# Shaping a minibinder against a Pseudomonas fluorescens DUF1652 domain-containing protein

Target sequence: MFLSALELRNIVESSFLPKRCQCTLSPDLLMTVKVYSDGETDQVDLLKTGIDAKSLNGCREINDLIATLRSDMQDRASIQTLHPDRQAL

Starting binder, 88 residues: SEERLEQINRNIRRAERLLELLKERLKAKSEKKKRELSREIHEVMPFPYFFGGEEYPSDKTIKRMIELKERFLKEAKAEKERVLREMQ

Folding the sequences together gives this model.
């Protein structure tokens, strides 16, 4: 009973600012995190489903989750961005 | 329960303090004042990735945080009222 669902969702959504983030929890405590691109688009930068919120029993676990999600989002952005240098001739 | 009420009160106090600082940060014009307020906001934060991990967040980030905390505060106050009624 570390955090309420209300506070957990607020912390997660605050961790991707300035990007919009939608965090939802199912009755089975499965969390979905959806992070949108900045701007006037509905393009999605990250969609992660099936996160087991029952294991989020402290600040450490929550911080580790957020760090993982942010790393995953950054990796997807790097892969989706074509770099001329990466096309090594 | 009493644990639930104590947690709700702590979260409300934190959100109210954050909102005051966030609004002051947005109104500030000098760089010195903005940096001071950003440090105070960081001291209230329980998590290193709050504000997307930026030590000196942009005005866009501040505005989004205000929106999220105002929504959270409304919901938390409503929950507090429900808990208080249940304790009677």
């Amino acid at each position: 009973m570390f955090l309420s669902a209300l506070e957990l969702r607020n912390i997660v959504e605050s961790s991707f600012l300035p990007k919009r983030c939608q965090c939802t929890l199912s009755p089975d405590l499965l969390m979905t995190v959806k992070v949108y691109s900045d701007g006037e688009t509905d393009q999605v930068d990250l969609l992660k489903t099936g996160i087991d919120a029952k294991s989020l029993n402290g600040c450490r676990e929550i911080n580790d989750l957020i760090a993982t999600l942010r790393s995953d989002m950054q990796d997807r952005a790097s892969i989706q961005t074509l770099h001329p240098d990466r096309q090594a001739l | 329960s009493e644990e639930r009420l104590e947690q709700i009160n702590r979260n409300i106090r934190r959100a109210e303090r954050l909102l005051e600082l966030l609004k002051e940060r947005l109104k500030a014009k000098s760089e010195k004042k903005k940096r001071e307020l950003s440090r105070e906001i960081h001291e209230v934060m329980p998590f290193p990735y709050f504000f997307g991990g930026e030590e000196y967040p942009s005005d866009k980030t501040i505005k989004r945080m205000i929106e999220l905390k105002e929504r959270f505060l409304k919901e938390a106050k409503a929950e507090k009222e429900r808990v208080l009624r249940e304790m009677q």

The site on this DUF1652 protein is mostly helical. One stretch of the target, from Leu6 to the loop residue Leu17, meets the binder's third helix, while the first helix reaches target Glu7. A binder loop, Phe47 to Gly52, bridges that stretch and another running from target Cys59 to Arg70.

All structures and outcomes here are computed predictions, not laboratory measurements. Each step makes its swaps in the running best and is compared with it. Residues belong to the binder unless introduced as the target's.

## The helices and the loop's center

Step 1 makes p.Glu6Lys, p.His42Lys and p.Phe72Lys, which on this prediction would make binding far weaker. Glu6 and His42 have no stable partners, but Phe72, in the third helix, rests against target Leu6, Glu7 and Asn10. The variant cannot be placed reliably. Trading that ring for a charge is a plausible cause, though not an isolated one.

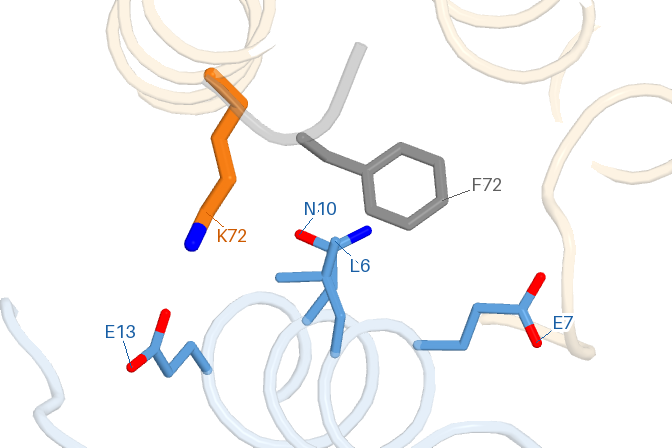
The p.Phe72Lys swap, with the old side chain gray, the new one orange, and target Leu6, Glu7, Asn10 and Glu13 blue. Only one of the repeated predictions is pictured each time, with dashes for its possible hydrogen bonds; only those that persist from model to model count as bonds in the text.

In step 2, the variant with p.Gln7Met and p.Phe50Ser is predicted to bind far more loosely than the running best. Gln7 only grazes target Phe2 and Glu7, whereas Phe50 lies against target Ser14. No dependable binding arrangement remains, perhaps because serine offers much less surface than a ring. The starting design stays.

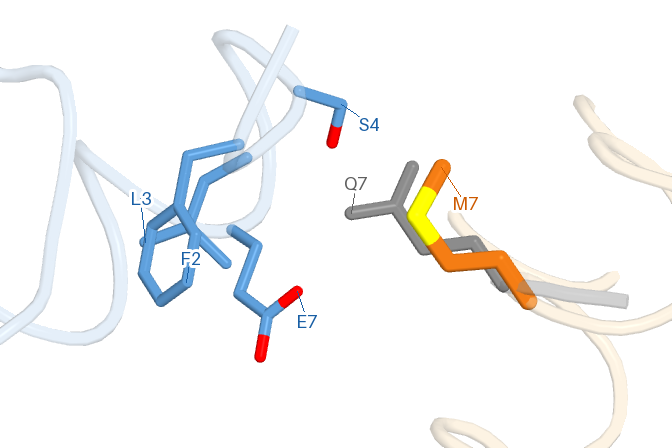
The p.Gln7Met swap, overlaid on the earlier pose, near target Phe2, Leu3, Ser4 and Glu7.

Once p.Lys60Phe is made in step 3, the modelled interaction is strengthened. Lys60, early in the third helix, has no lasting contact, but phenylalanine reaches target Pro18. Aromatic rings sit well against proline, which probably explains the gain. Phe60 is carried forward.

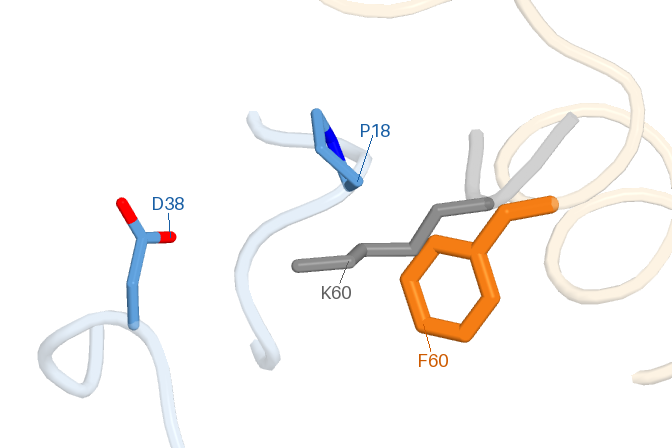
The p.Lys60Phe swap with target Pro18 and Asp38.

## The loop beside target Ser14 and Arg70

Step 4, p.Lys34Arg with p.Gly52Asn, gives a worse predicted binder and is dropped. Position 34 holds no steady contact either way. The Gly52 backbone hydrogen-bonds to target Ser14 and Arg70, and Asn52 keeps neither bond. Pro48 also leaves target Asn63, while Phe51 and Met65 lose contacts with target Ser14. Glycine may permit a backbone shape that the loop needs.

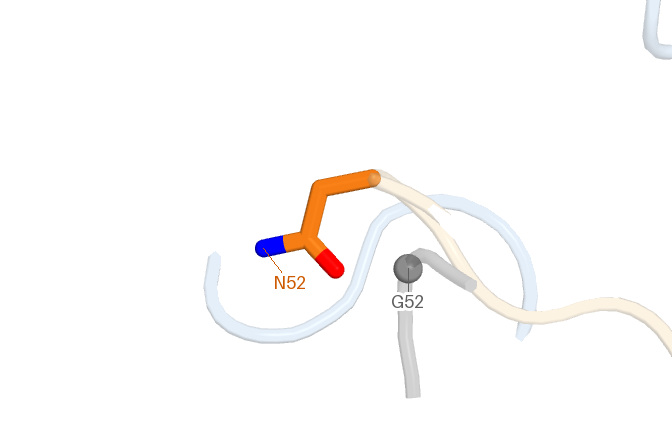
The p.Gly52Asn swap, with the old binder overlaid on the new pose and no target residue near enough to draw.

Step 5 combines p.Tyr49Phe, p.Phe50His and p.Phe51Met, which as modelled would make binding far weaker. Beforehand, Tyr49 covers target Ile66, Ala67 and Arg70, while the Phe50 ring and Phe51 backbone engage target Ser14. The variant has no convincing placement and is discarded, with no way to apportion blame.

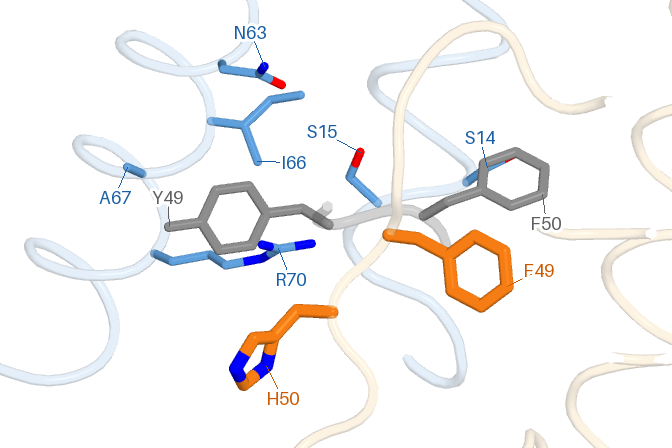
The p.Tyr49Phe and p.Phe50His swaps among target Ser14, Ile66, Ala67 and Arg70.

In step 6, p.Pro48Gly and p.Tyr49His yield a binder expected to be looser than the running best. Gly48 gives up proline's contact with target Asn63, and His49 has only a backbone hydrogen bond to target Arg70 in place of tyrosine's packing. Phe50, Phe51 and Gly52 lose contacts too, suggesting a less organized loop. Neither swap is kept.

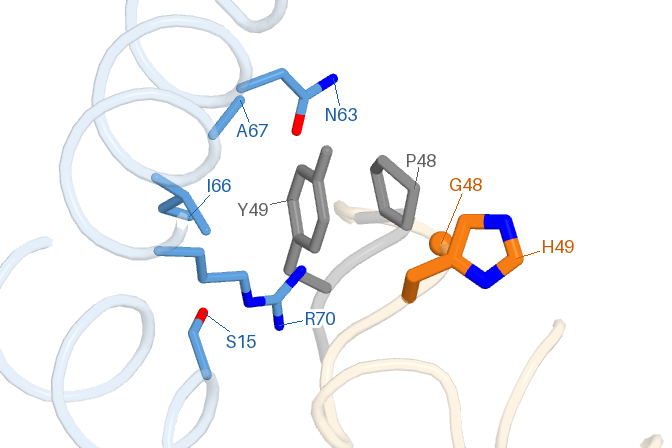
The p.Pro48Gly and p.Tyr49His swaps with target Asn63, Ile66, Ala67 and Arg70.

## The third helix and the loop's aromatic rings

With p.Arg64Glu in step 7, the predicted interaction is severely undermined. Arg64 lies along target Leu17 and hydrogen-bonds to the backbone of target Pro18. Glutamate is shorter and cannot donate that bond, which may be why no trustworthy complex emerges. Arg64 stays.

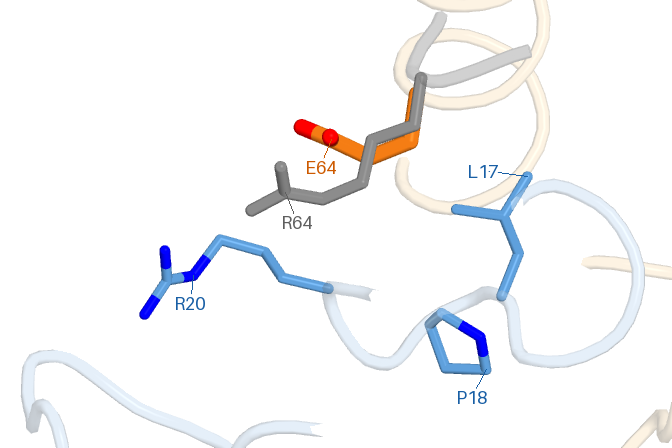
The p.Arg64Glu swap beside target Leu17, Pro18 and Arg20.

Step 8, p.Phe50Tyr with p.Ala76Leu, gives a better predicted binder. Where Phe50 meets target Ser14, Tyr50 rests on target Leu17 and has a backbone hydrogen bond to target Arg70. Leu76 settles against target Leu6, which alanine hardly reaches. These gains apparently outweigh the costs: Pro48 leaves target Asn63, Tyr49 leaves target Ile66 and Ala67, and Arg64 nears the like-charged target Arg20. Both swaps are carried forward, sharing the credit.

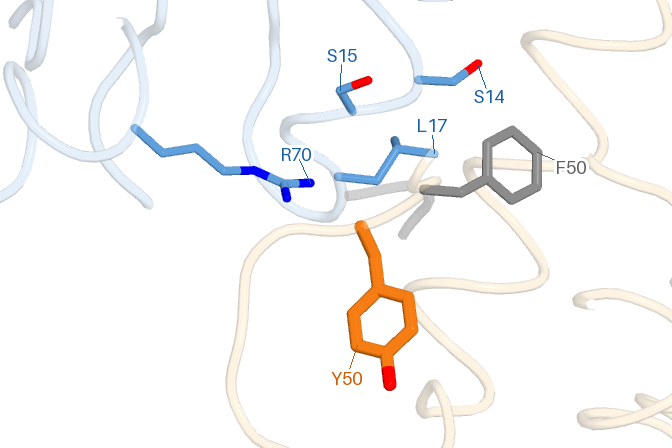
The p.Phe50Tyr swap, with the old binder overlaid on the new pose, near target Ser14, Leu17 and Arg70.

Step 9 makes p.Leu68Asn and p.Arg71Lys, which on this prediction would make binding far weaker. Leu68 spans target Glu13, Ser14 and Leu17, but polar asparagine retains only the last. Arg71 forms a salt bridge with target Glu13, which lysine merely brushes despite carrying the same charge. Either loss could matter, and both swaps are dropped.

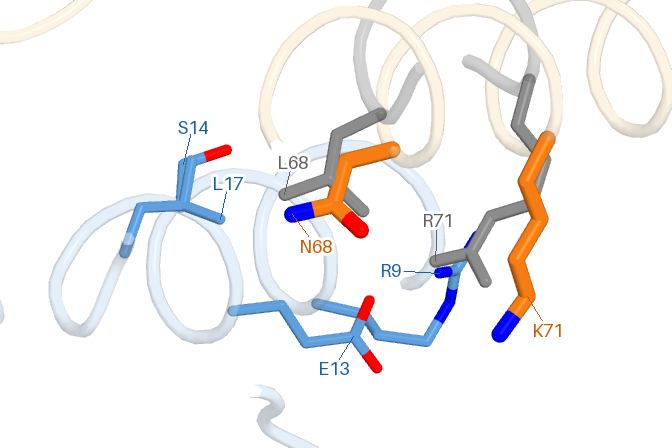
The p.Leu68Asn and p.Arg71Lys swaps facing target Arg9, Glu13, Ser14 and Leu17.

In step 10, the variant with p.Phe47Val and p.Phe51Val is computed to be far looser than the running best. Phe47 contacts target Ile11, Cys59, Ile62 and Asn63, and valine reaches only the first. Phe51 lies among target Phe16, Lys19, Arg70, Met73 and Gln74. Val51 preserves the backbone bond to target Leu17 but otherwise meets only target Phe16 and Arg70. Valine seems too small for these patches, and the rings stay.

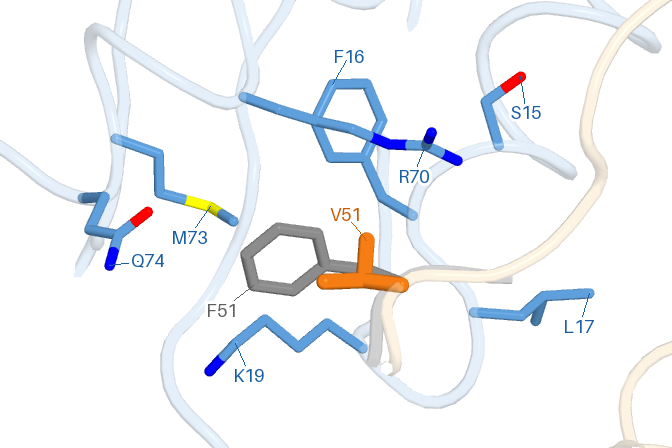
The p.Phe51Val swap among target Phe16, Leu17, Lys19, Arg70, Met73 and Gln74.

Once p.Lys74Glu and p.Leu76Glu are made in step 11, the modelled interaction is strengthened. Position 74 has no regular partner before or after, and Glu76 exchanges packing against target Leu6 for a normally unfavorable approach to target Glu7. Elsewhere, Leu68 gains a backbone hydrogen bond to target Asn10, and Arg64 is no longer close to target Arg20. The swapped residues' own contacts do not explain the gain. Both are carried forward.

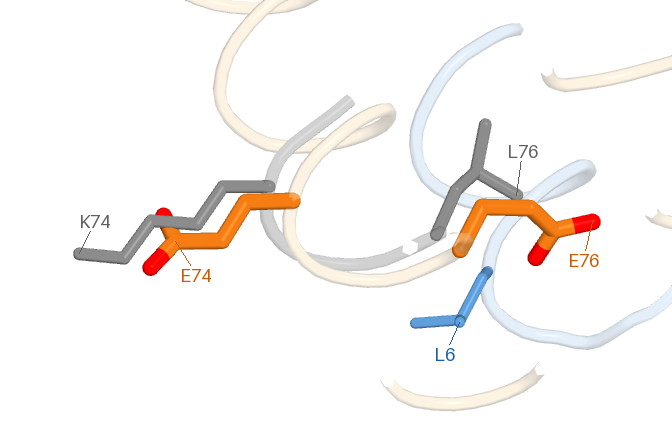
The p.Lys74Glu and p.Leu76Glu swaps with target Leu6.

## The loop near target Ile11 and the flanking helices

Step 12, p.Arg4Met with p.Tyr49Ile, gives a far worse predicted binder and is set aside. Neither residue at position 4 engages the target consistently. Tyr49 now contacts target Ile11 and Ser14, and isoleucine keeps only the serine. Pro48 loses target Ser15 and Ile66, Tyr50 loses target Leu17, and Arg64 presses against target Arg20, so the disturbance spreads beyond the swaps.

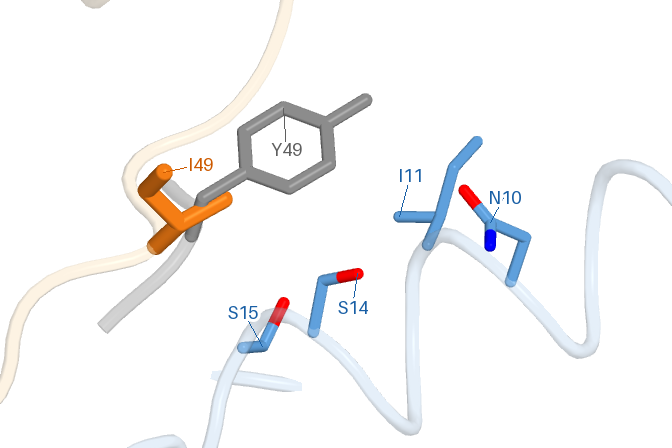
The p.Tyr49Ile swap near target Asn10, Ile11, Ser14 and Ser15.

Step 13 pairs p.Tyr49Ile with p.Glu76Leu, which as modelled would make binding far weaker. Ile49 loses target Ile11 and only skims target Ser14. Leu76 removes the charge near target Glu7 but scarcely reaches target Leu6. Pro48 and Tyr50 lose the same contacts as in step 12, suggesting a poorly seated loop. The running best stands.

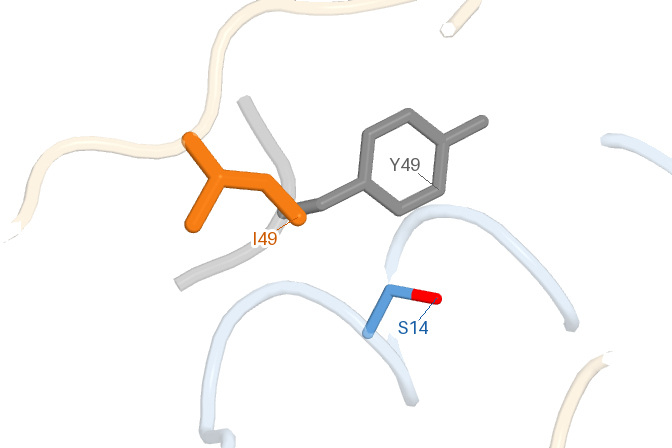
The p.Tyr49Ile swap beside target Ser14, with the old binder overlaid on the new pose.

In step 14, p.Phe47Tyr and p.Pro48Val yield a binder expected to be far looser than the running best. Tyr47 keeps target Ile11, Cys59 and Ile62 but loses target Asn63. Pro48 has a backbone bond to target Ser15 and rests against target Ile66 and Arg70, whereas valine makes only glancing contacts. Tyr50 and Phe51 also lose their links to target Leu17. The added hydroxyl or the lost proline rigidity could be responsible, and neither swap is kept.

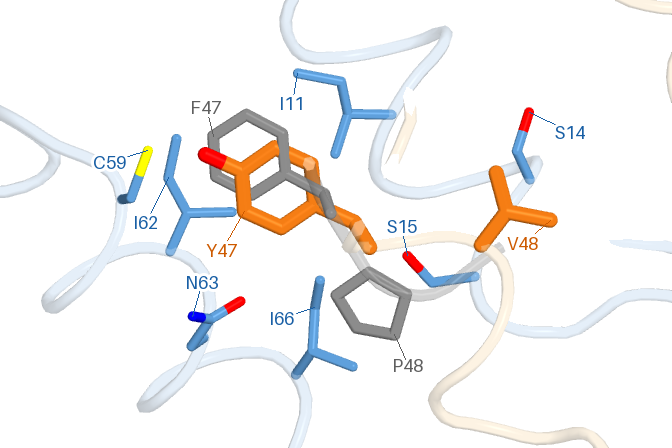
The p.Phe47Tyr and p.Pro48Val swaps with target Ile11, Ser15, Cys59, Ile62, Asn63 and Ile66.

With p.Arg4Met alone in step 15, the predicted interaction is severely undermined. Neither side chain at this first-helix position has a stable target partner, so contacts offer no explanation. It does mean that step 12 cannot simply be blamed on Ile49. Arg4 stays.

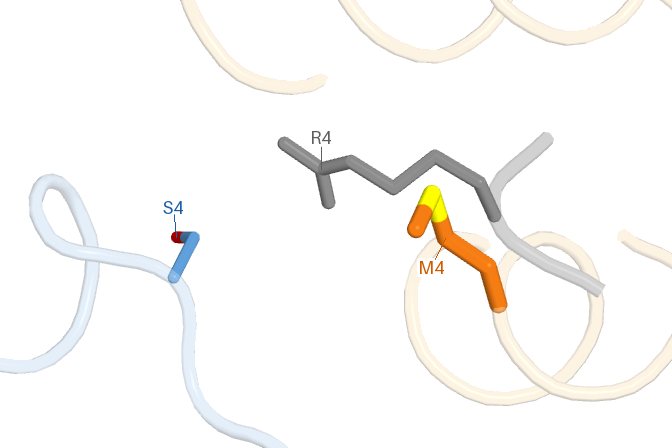
The p.Arg4Met swap with target Ser4.

Step 16, combining p.Tyr49Ile, p.Met65Asp and p.Glu76Leu, gives a better predicted binder, and all three are carried forward. Ile49 keeps target Ser14 but not target Ile11, Asp65 meets target Leu17 as methionine does, and Leu76 just grazes target Leu6. Met45 gains target Ile11, Tyr50 gains a backbone bond to target Ser14, and the Pro48 backbone bond moves from target Ser15 to Arg70. Meanwhile, Arg64 leaves target Leu17 and Leu68 loses its bond to target Asn10.

Only Asp65 separates this variant from that of step 13, so it accounts for the reversal in this background. Since its own partner is unchanged, it may act indirectly, by reseating the loop.

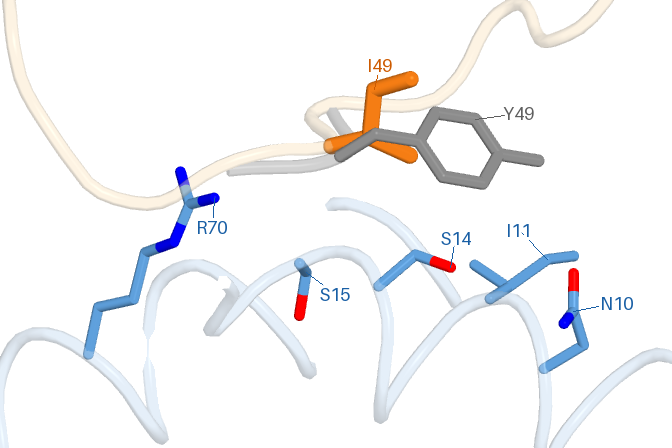
The p.Tyr49Ile swap with target Asn10, Ile11, Ser14, Ser15 and Arg70.

## Around target Glu7, Ile11 and Leu17

Step 17 makes p.Gln7Tyr, p.Asn11Tyr and p.Phe72Val, which on this prediction would make binding far weaker. Gln7 and Asn11 hydrogen-bond to target Glu7. Both tyrosines give up those bonds and lean on target Leu3, though Tyr11 still touches the glutamate. Val72 keeps target Asn10 but loses target Leu6 and Glu7. The binder shifts, and Leu68, Lys69 and Glu75 shed contacts. The new packing apparently cannot compensate, and the swaps are dropped.

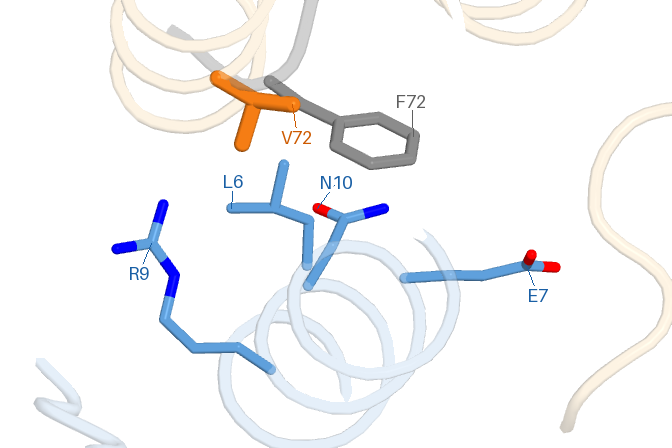
The p.Phe72Val swap facing target Leu6, Glu7, Arg9 and Asn10.

In step 18, the variant with p.Phe47Leu and p.Leu68Phe is predicted to bind far more loosely than the running best. Phe47 sits against target Ile11, Cys59 and Ile62, and Leu68 against target Glu13 and Leu17. The variant finds no reliable position and is discarded. Both sites remain hydrophobic, so shape probably matters at one or both.

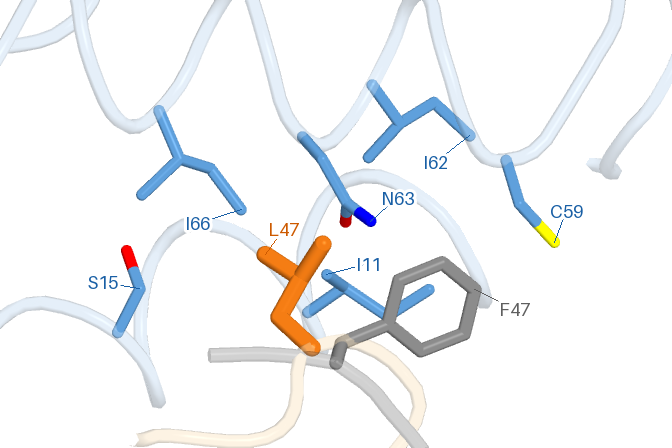
The p.Phe47Leu swap, overlaid on the earlier pose, near target Ile11, Cys59 and Ile62.

## The whole interface

The overall best is the design from step 16, predicted to bind far better than the start, with a confidently modelled interface. It carries p.Tyr49Ile, p.Phe50Tyr, p.Lys60Phe, p.Met65Asp, p.Lys74Glu and p.Ala76Leu.

Final sequence: SEERLEQINRNIRRAERLLELLKERLKAKSEKKKRELSREIHEVMPFPIYFGGEEYPSDFTIKRDIELKERFLEELKAEKERVLREMQ

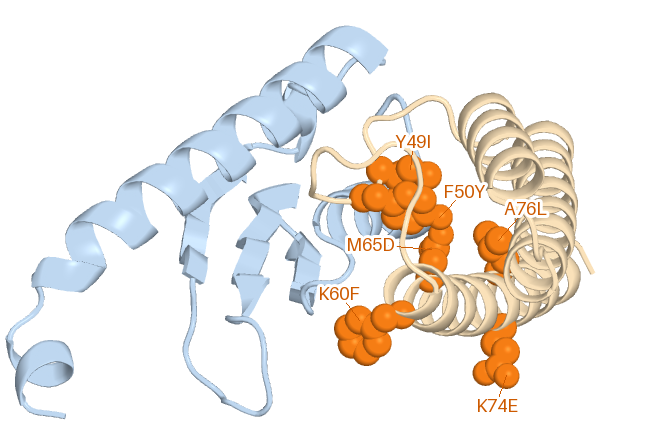
The final complex, with the target pale blue, the binder pale orange, and side chains that differ from the start as orange spheres.

The predictions favor a loop anchored by large rings: Phe47 against target Ile11, Cys59 and Ile62, and Phe51 against target Phe16, Arg70, Met73 and Gln74. Pro48 and Gly52 appear to support its shape and its backbone bonds to target Ser14, Leu17 and Arg70. Tyrosine suits position 50, while Ile49 is favored only in the variant that also has Asp65.

Along the third helix, they favor an aromatic at 60 for target Pro18, arginine at 64 for that proline's backbone, leucine at 68 for target Leu17, arginine at 71 for target Glu13, and phenylalanine at 72 for target Leu6, Glu7 and Asn10. On the first helix, they favor hydrogen-bonding amides at 7 and 11 for target Glu7, and keeping Arg4 for reasons the contacts leave open.

The clearest predicted liabilities are glutamate at 64 and methionine at 4, each tested alone. Combined swaps also argue against shrinking the rings at 47, 50, 51 and 72, or replacing Leu68 or the loop's proline and glycine at 48 and 52.